Student: An aspartate on one helix of this target takes hydrogen bonds from a cluster of hydroxyl side chains on our starting nanobody. The target is an ArsR family transcriptional regulator from a candidate division WOR-3 bacterium.

Its sequence is: MHIKIMPRMGDIFSALANPVRLKIITLLSRNERCVCEIAVAIKRERSVTSRYLASLAQVGLLKSRRKGKMVLYRLKDKRVLKLLSIGQDMIKNPVKRQREER

The nanobody starts as: QVQLQESGGGLVQPGGSLRLSCAASGSVGGINTMGWYRQTPGNQRELVATISLSGTTNYADSLKGRFTISRENAENTVYLQMNSLKPEDTAIYYCKYTALVDLDTYLTYWGQGTQVTVSS

Computed backbone of the complex, before any changes:
Amino acid sequence: MHIKIMPRMGDIFSALANPVRLKIITLLSRNERCVCEIAVAIKRERSVTSRYLASLAQVGLLKSRRKGKMVLYRLKDKRVLKLLSIGQDMIKNPVKRQREER
Amino acid sequence: QVQLQESGGGLVQPGGSLRLSCAASGSVGGINTMGWYRQTPGNQRELVATISLSGTTNYADSLKGRFTISRENAENTVYLQMNSLKPEDTAIYYCKYTALVDLDTYLTYWGQGTQVTVSS
Repeated sequence: MHIKIMPRMGDIFSALANPVRLKIITLLSRNERCVCEIAVAIKRERSVTSRYLASLAQVGLLKSRRKGKMVLYRLKDKRVLKLLSIGQDMIKNPVKRQREER
Repeated sequence: QVQLQESGGGLVQPGGSLRLSCAASGSVGGINTMGWYRQTPGNQRELVATISLSGTTNYADSLKGRFTISRENAENTVYLQMNSLKPEDTAIYYCKYTALVDLDTYLTYWGQGTQVTVSS
């Protein structure tokens, strides 16, 4: 019997239930970025930023590659953007189903 | 950053149909909503329809049933199928692209517009 430790649905939602992690996903939505750029954007030290990135990678939402001495992160599964989009839809149309622009 | 190219407008008789397209390029992808607005001379742009990345649609009340919005996410393209066209649908139709660039920050981009004229 081969046992793989796979992320459960709850692990994905737990990873997303944090404003800093949501910001990281939004920052990576169009472009990959190095750890330094992400750290500046979320206003955290590099070591803290790397832990956030590693936690998102562990549940399968991000992956990384080396470029020289830099580590670049990107979205591994772009379907996470649809989850965030649904969340934004719920915020914009809470009761009347009419959109507001911000 | 984001460029929008509308197409599909033109002259059509009452009762006819047109399909508008809008292709987004540049800094595309991410969480975005695309849509159509229209404008007649002397008036503000009015909502026609929007569609979110997840497929959630919103229509102006009077247009639902005659117009259908759809999108192709892989190509960052939004479509507006307009059926049973009436002279009052004559307007410049503008594509709108709204991108979430930070958790609470949106950027809005507009196309140059495509003319739809409904007359006999």

How do they fit together?

Tutor: All structures and binding outcomes here are computed, not measured. Numbering runs sequentially along each chain, without an antibody scheme. That aspartate is target Asp89, bonded to Ser52, Ser54 and Thr56 in the binder's CDR2 loop. Binder Ile31 in CDR1 and Leu53 in CDR2 lie against the same helix, around target Leu81 and Ser85. CDR3 reaches another helix, where binder Asp102 forms a salt bridge with target Lys23.

Student: Round 1 tries L53Y and D102W. Leu53 touches target Leu81, Lys82 and Ser85, and Asp102 holds that salt bridge. What happens?

Tutor: The variant is predicted to bind more weakly. Tyr53 keeps the same neighbours, while Trp102 rests against target Lys23 and Ala41. Losing the charge pair is a plausible cause, though either mutation could contribute.

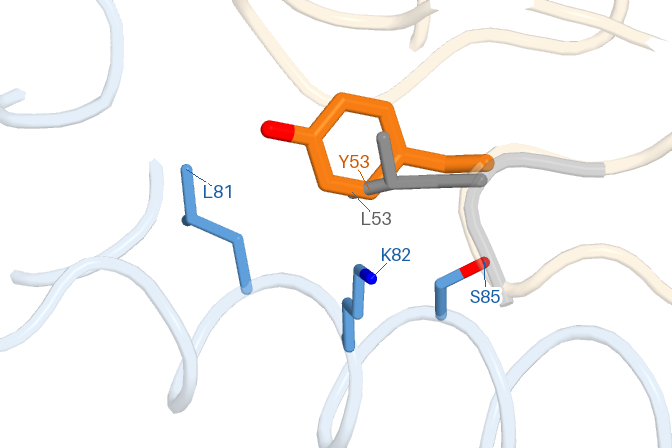
L53Y beside target Leu81, Lys82 and Ser85, with the old side chain gray, the new one orange and target residues blue. The close-ups each come from a single predicted structure, whose polar contacts are dashed; a bond that most other predictions lack is treated as absent in the text.

Student: Round 2 combines S27H, G29S and I31V. Ser27 and Gly29 graze target Arg30, and Ile31 sits against target Leu81, Leu84 and Ser85.

Tutor: It comes out level in the prediction, so the starting design stays. Binder Ser29 hydrogen-bonds to the backbone of the target's own Ser29, and the smaller Val31 covers the same patch as isoleucine.

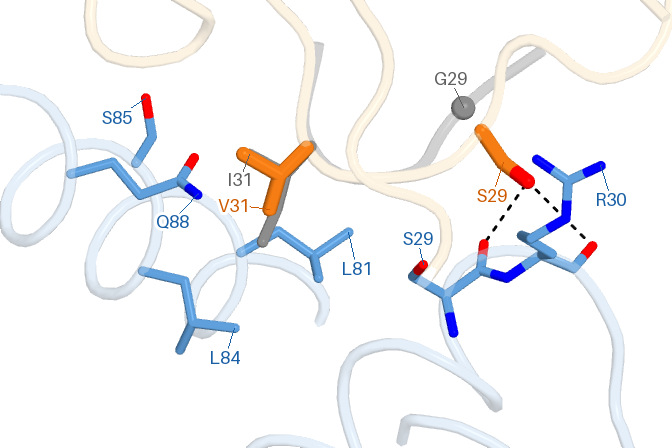
I31V and G29S near target Ser29, Arg30, Leu81, Leu84 and Ser85.

Student: Round 3 pairs G29S with A99I. Gly29 only brushes target Arg30, and Ala99 in CDR3 has no steady contact.

Tutor: This is predicted to bind more tightly and becomes the best design so far. Binder Ser29 bonds to the backbone of target Ser29 and, through its own backbone, to target Arg30. Ile99 leans on that arginine too, so the pair may hold it from both loops.

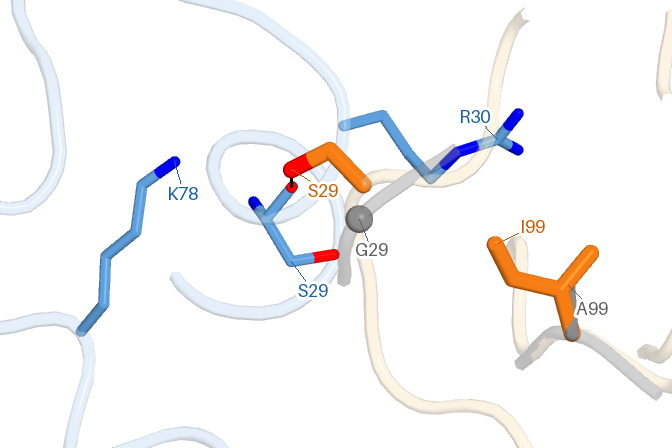
G29S and A99I with target Ser29, Arg30 and Lys78.

Student: From there, round 4 makes S29F, L53F and T98S. Binder Ser29 has those hydrogen bonds, Leu53 meets target Leu81 and Ser85, and Thr98 has no regular partner.

Tutor: It falls behind in the prediction. Phe29 only skims target Ser29 and Arg30, Phe53 adds target Lys82, and Ser98 stays uninvolved. The lost hydrogen bonds probably outweigh any extra packing.

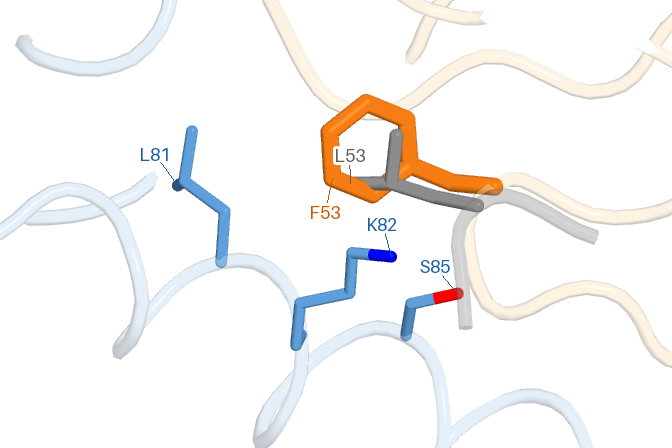
L53F beside target Leu81, Lys82 and Ser85.

Student: What about S29D, D102N and T108D in round 5? Binder Ser29 bonds to target Ser29 and Arg30, Asp102 pairs with target Lys23, and Thr108 makes no lasting contact.

Tutor: Predicted binding is far weaker. Asp29 trades the hydrogen bonds for packing against target Arg30 and a salt bridge to target Lys78. Neutral Asn102 hardly reaches Lys23, and Asp108 finds no partner. The new charge pair apparently cannot replace what is lost.

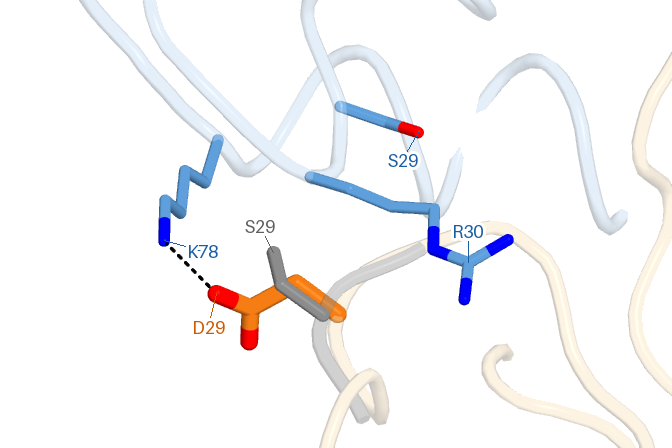
S29D with target Ser29, Arg30 and Lys78.

Student: Round 6 has S29D, T98S and I99A. That changes the same bonded serine, the idle Thr98, and the isoleucine lying against target Arg30.

Tutor: The prediction puts it behind. Asp29 again pairs with target Lys78, but Ala99 scarcely meets Arg30, and Ser98 contacts nothing steadily. A looser hold on the arginine is the likely cost.

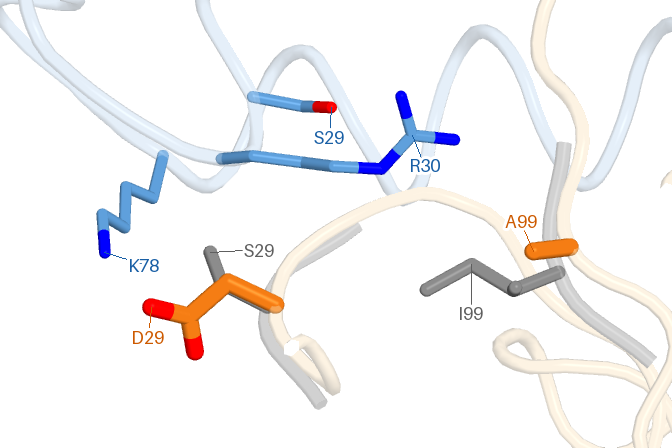
S29D and I99A near target Ser29, Arg30 and Lys78.

Student: Round 7 brings D102E and L103Y in CDR3. Asp102 bridges to target Lys23, and Leu103 nestles against target Pro19, Leu22 and Lys23.

Tutor: It is predicted to bind far more weakly. Glu102 keeps the charge but loses the bridge, merely grazing target Thr26 and Leu27. Tyr103 retains Leu22 and Lys23 but leaves Pro19. This suggests that side-chain length and shape matter here alongside charge.

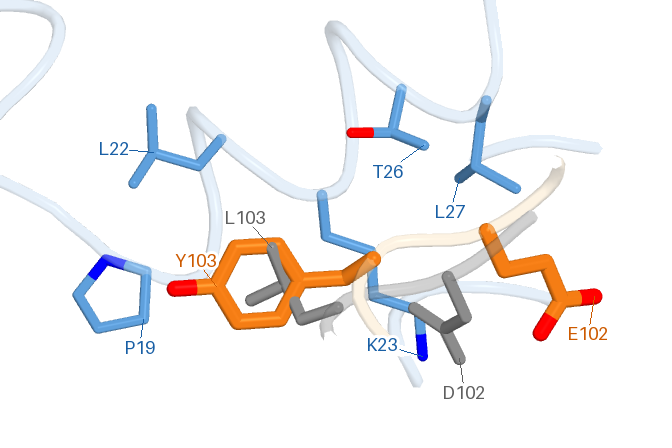
L103Y and D102E with target Pro19, Leu22, Lys23, Thr26 and Leu27.

Student: Round 8 tries S29N, S54T and V101I. Binder Ser29 bonds to target Ser29 and Arg30. Ser54 bonds to target Ser85 and Asp89 and touches Ile86, while Val101 skims target Thr26 and Arg30.

Tutor: It comes out far behind in the prediction. The binder cannot be placed reliably, so there are no contacts to explain why. Each mutation adds bulk, making crowding one possibility.

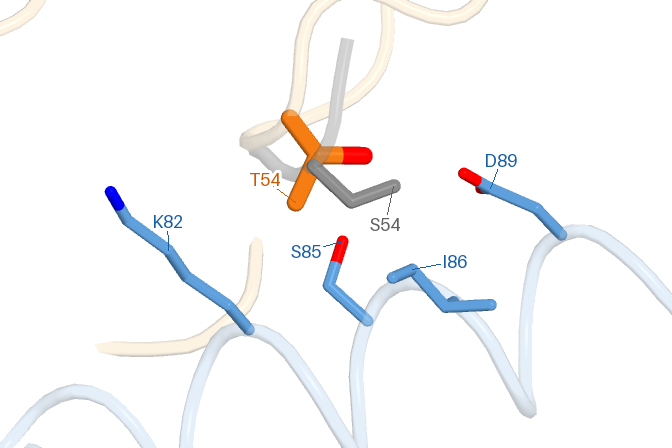
S54T beside target Lys82, Ser85, Ile86 and Asp89.

Student: And L100I, V101D and D102S in round 9? Leu100 rests on target Thr26, Val101 has only those faint contacts, and Asp102 pairs with target Lys23.

Tutor: Binding is expected to be much weaker, and no trustworthy arrangement emerges. Serine cannot form the salt bridge, which may contribute, but the neighbouring mutations could matter as much.

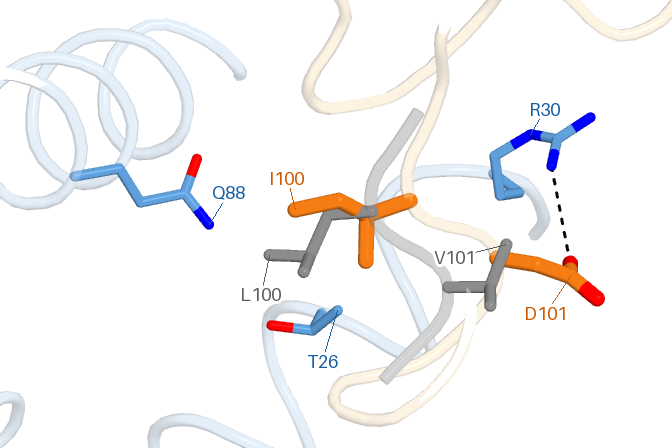
L100I and V101D near target Thr26, Arg30 and Gln88.

Student: Round 10 uses S29D, T56R and L103R. Binder Ser29 holds target Ser29 and Arg30, Thr56 bonds to target Asp89, and Leu103 covers target Pro19, Leu22 and Lys23.

Tutor: This lands far behind in the prediction, without a dependable complex. Arginine might seem suited to Asp89, but one at binder position 103 would put positive charge near Lys23. That repulsion is only a guess.

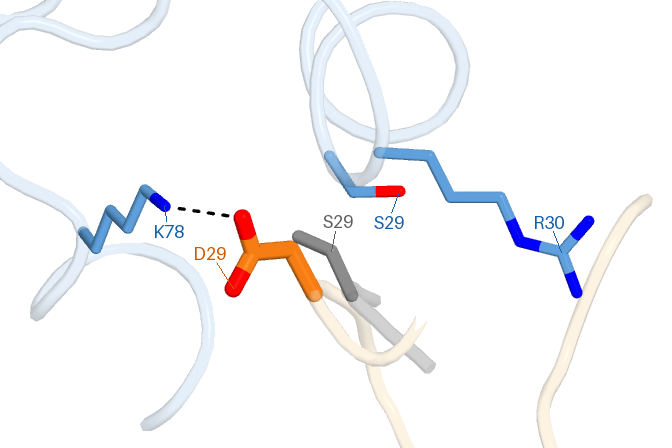
S29D beside target Ser29, Arg30 and Lys78.

Student: Round 11 makes L53N, L100N and V101D. Leu53 lies on target Leu81 and Ser85, Leu100 on target Thr26, and Val101 at the fringe of target Thr26 and Arg30.

Tutor: It is modelled to bind far more weakly, and its placement is uncertain. All three mutations replace hydrophobic side chains with polar ones, which probably sacrifices useful nonpolar packing.

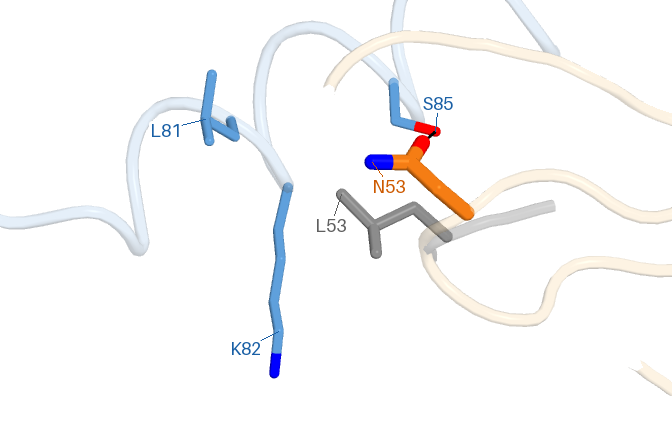
L53N with target Leu81, Lys82 and Ser85.

Student: Round 12 combines I31Y, S54M and Y106W. Ile31 touches target Leu81, Leu84 and Ser85, and Ser54 meets target Ser85, Ile86 and Asp89. Tyr106 bonds to target Gln88 and leans on Lys92.

Tutor: It trails far behind in the prediction, with no reliable geometry to inspect. All three positions face one target helix, so larger side chains may keep the binder from seating against it.

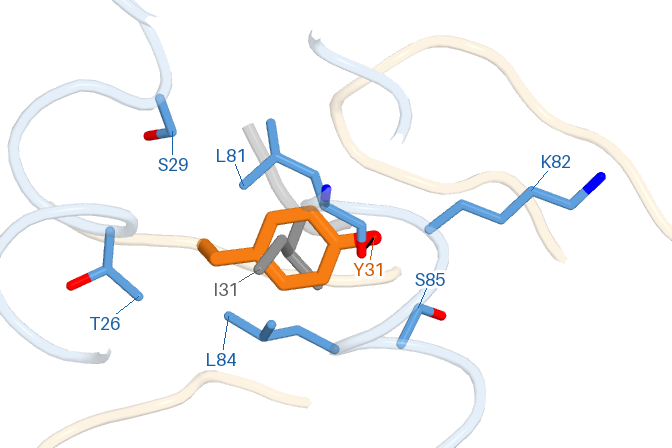
I31Y among target Thr26, Ser29, Leu81, Leu84 and Ser85.

Student: Round 13 has S27H, V28T and T105V. The backbone of Ser27 now bonds to target Arg30, while Val28 and Thr105 lack steady contacts.

Tutor: It comes out ahead in the prediction and is the new best design so far. His27 keeps that bond, adds further hydrogen bonding with Arg30 and packs against it. Thr28 brushes the arginine, and Val105 stays clear. Histidine offers the most visible explanation, but its effect is not isolated.

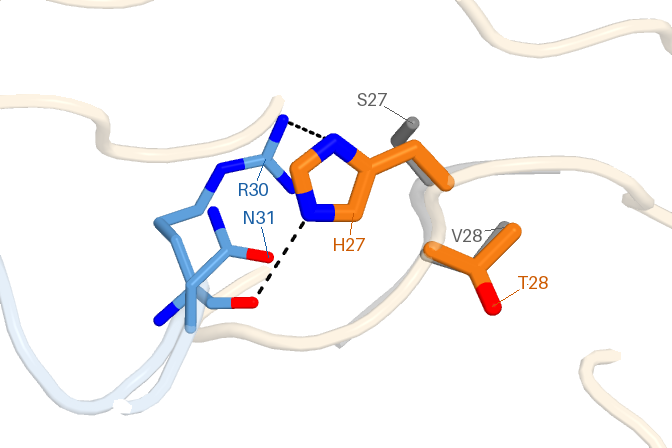
S27H and V28T beside target Arg30 and Asn31.

Student: Round 14 applies H27S and I99A to that design. Both old side chains lie against target Arg30.

Tutor: The result is predicted to bind much more weakly. Ser27 and Ala99 hardly touch the arginine, and binder Ser29 bonds to it differently. Together, these losses suggest that enclosing Arg30 matters.

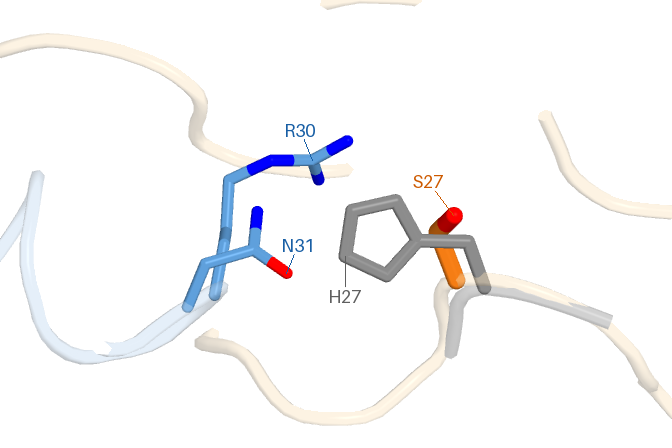
H27S with target Arg30 and Asn31.

Student: Round 15 tries I31V, S54A and Y106T. Ile31 covers target Leu81, Leu84 and Ser85, Ser54 engages target Ser85, Ile86 and Asp89, and Tyr106 now bonds to target Gln88 and Lys92.

Tutor: It is predicted to bind more tightly, and all three mutations carry forward. Val31 keeps the same patch. Ala54 retains the backbone bond to Ser85 and the packing against Ile86 but loses Asp89, while Thr106 has no steady contact. The contacts do not explain the gain, though smaller side chains might seat more easily.

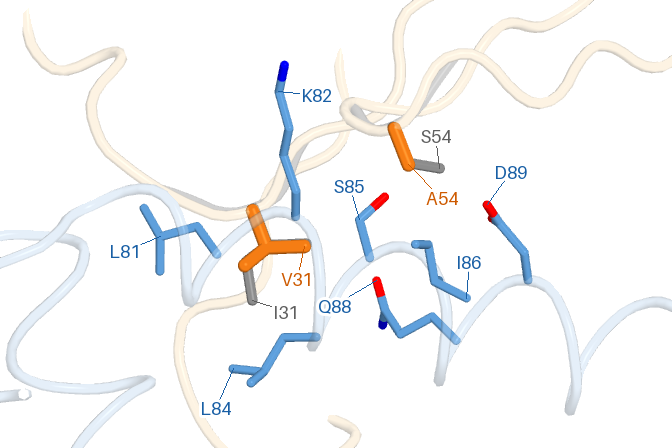
I31V and S54A near target Leu81, Leu84, Ser85, Ile86 and Asp89.

Student: Round 16 makes V31L, L100R and L103P. Val31 occupies that patch, Leu100 touches target Thr26, and Leu103 meets target Pro19 and Lys23.

Tutor: The prediction leaves it far behind. Leu31 keeps only target Ser85, Arg100 still meets Thr26, and Pro103 lies against target Lys23, Thr26 and Leu27. Binder Asp102 loses its salt bridge. Proline may reshape CDR3, and leucine may fit the patch less well than beta-branched valine or isoleucine.

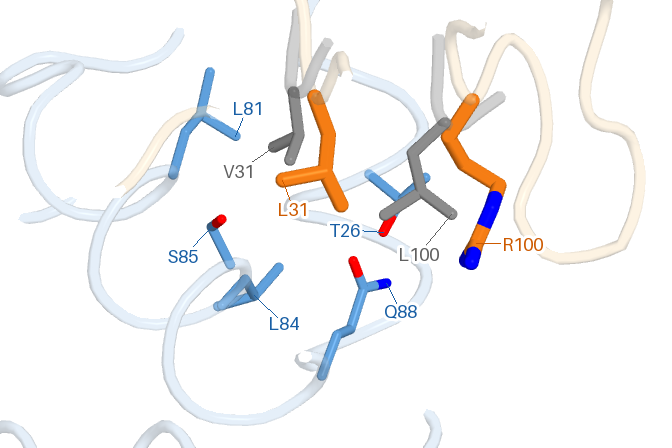
V31L and L100R with target Thr26, Leu81, Leu84, Ser85 and Gln88.

Student: What of T28E and S52F in round 17? Thr28 grazes target Arg30, and Ser52 hydrogen-bonds to target Asp89.

Tutor: This one is expected to bind more weakly. Glu28 finds no steady partner, and Phe52 lies against target Gln88 and Asp89 without the hydrogen bond. Binder His27 also loses its backbone bond to Arg30. A ring is probably a poorer neighbour for a carboxylate than a hydroxyl is.

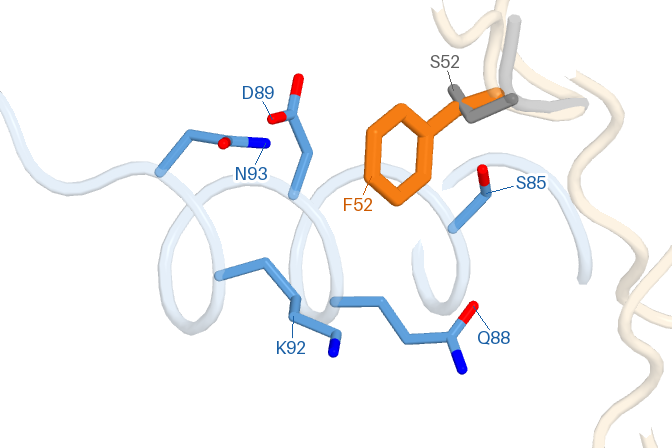
S52F beside target Ser85, Gln88, Asp89, Lys92 and Asn93.

Student: Round 18 brings H27S, V31I and A54S. The His27 backbone bonds to target Arg30, Val31 covers target Leu81, Leu84 and Ser85, and Ala54 meets target Ser85 and Ile86.

Tutor: It comes out behind in the prediction. Those contacts all persist and Ser54 regains target Asp89, but binder Leu53 loses a backbone bond to Ser85. A subtle shift in seating may be responsible, though no single mutation can be blamed.

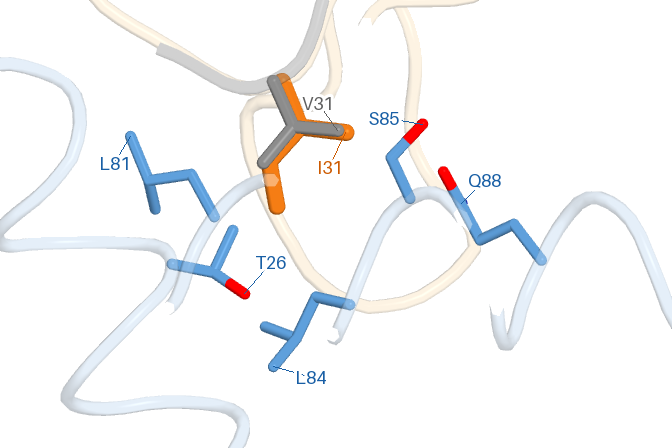
V31I near target Thr26, Leu81, Leu84, Ser85 and Gln88.

Student: Which design is best overall?

Tutor: The one from round 15, which is predicted to bind far more tightly than the start and has a confidently modelled interface. It carries S27H, V28T, G29S, I31V, S54A, A99I, T105V and Y106T.

Its sequence is: QVQLQESGGGLVQPGGSLRLSCAASGHTSGVNTMGWYRQTPGNQRELVATISLAGTTNYADSLKGRFTISRENAENTVYLQMNSLKPEDTAIYYCKYTILVDLDVTLTYWGQGTQVTVSS

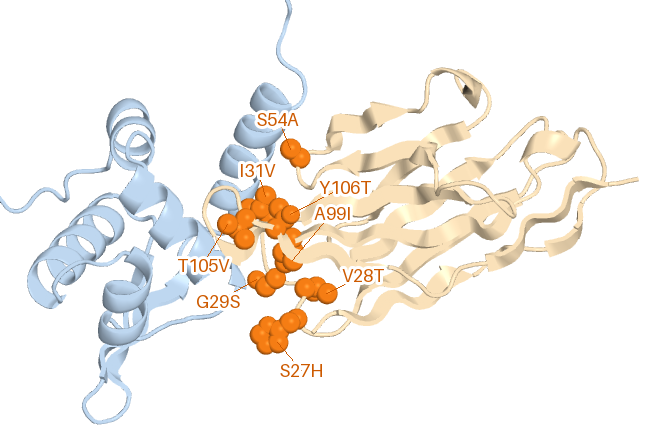
The whole final complex, with the target pale blue, the binder pale orange and side chains that differ from the start as orange spheres.

Student: So what does this target want from a binder?

Tutor: The predictions favor a hold on three areas, although mutations come in groups and individual roles remain inferences. Around target Arg30, they favor binder His27, a small hydrogen-bonding Ser29 and a hydrophobic Ile99. Along the target helix from Leu81 to Asp89, they favor compact nonpolar packing from binder Val31, Leu53 and Ala54, with the hydroxyls of Ser52 and Thr56 serving the aspartate. Near target Pro19, Lys23 and Thr26, they favor keeping binder Leu100 and Leu103 around the Asp102 salt bridge.

They disfavor combinations that add bulk against the Leu81 helix, put polar or charged residues in place of the binder's interface leucines, or replace binder Ser29 or Asp102, even with similar side chains. An extra hydrogen bond or salt bridge does not by itself mean tighter predicted binding.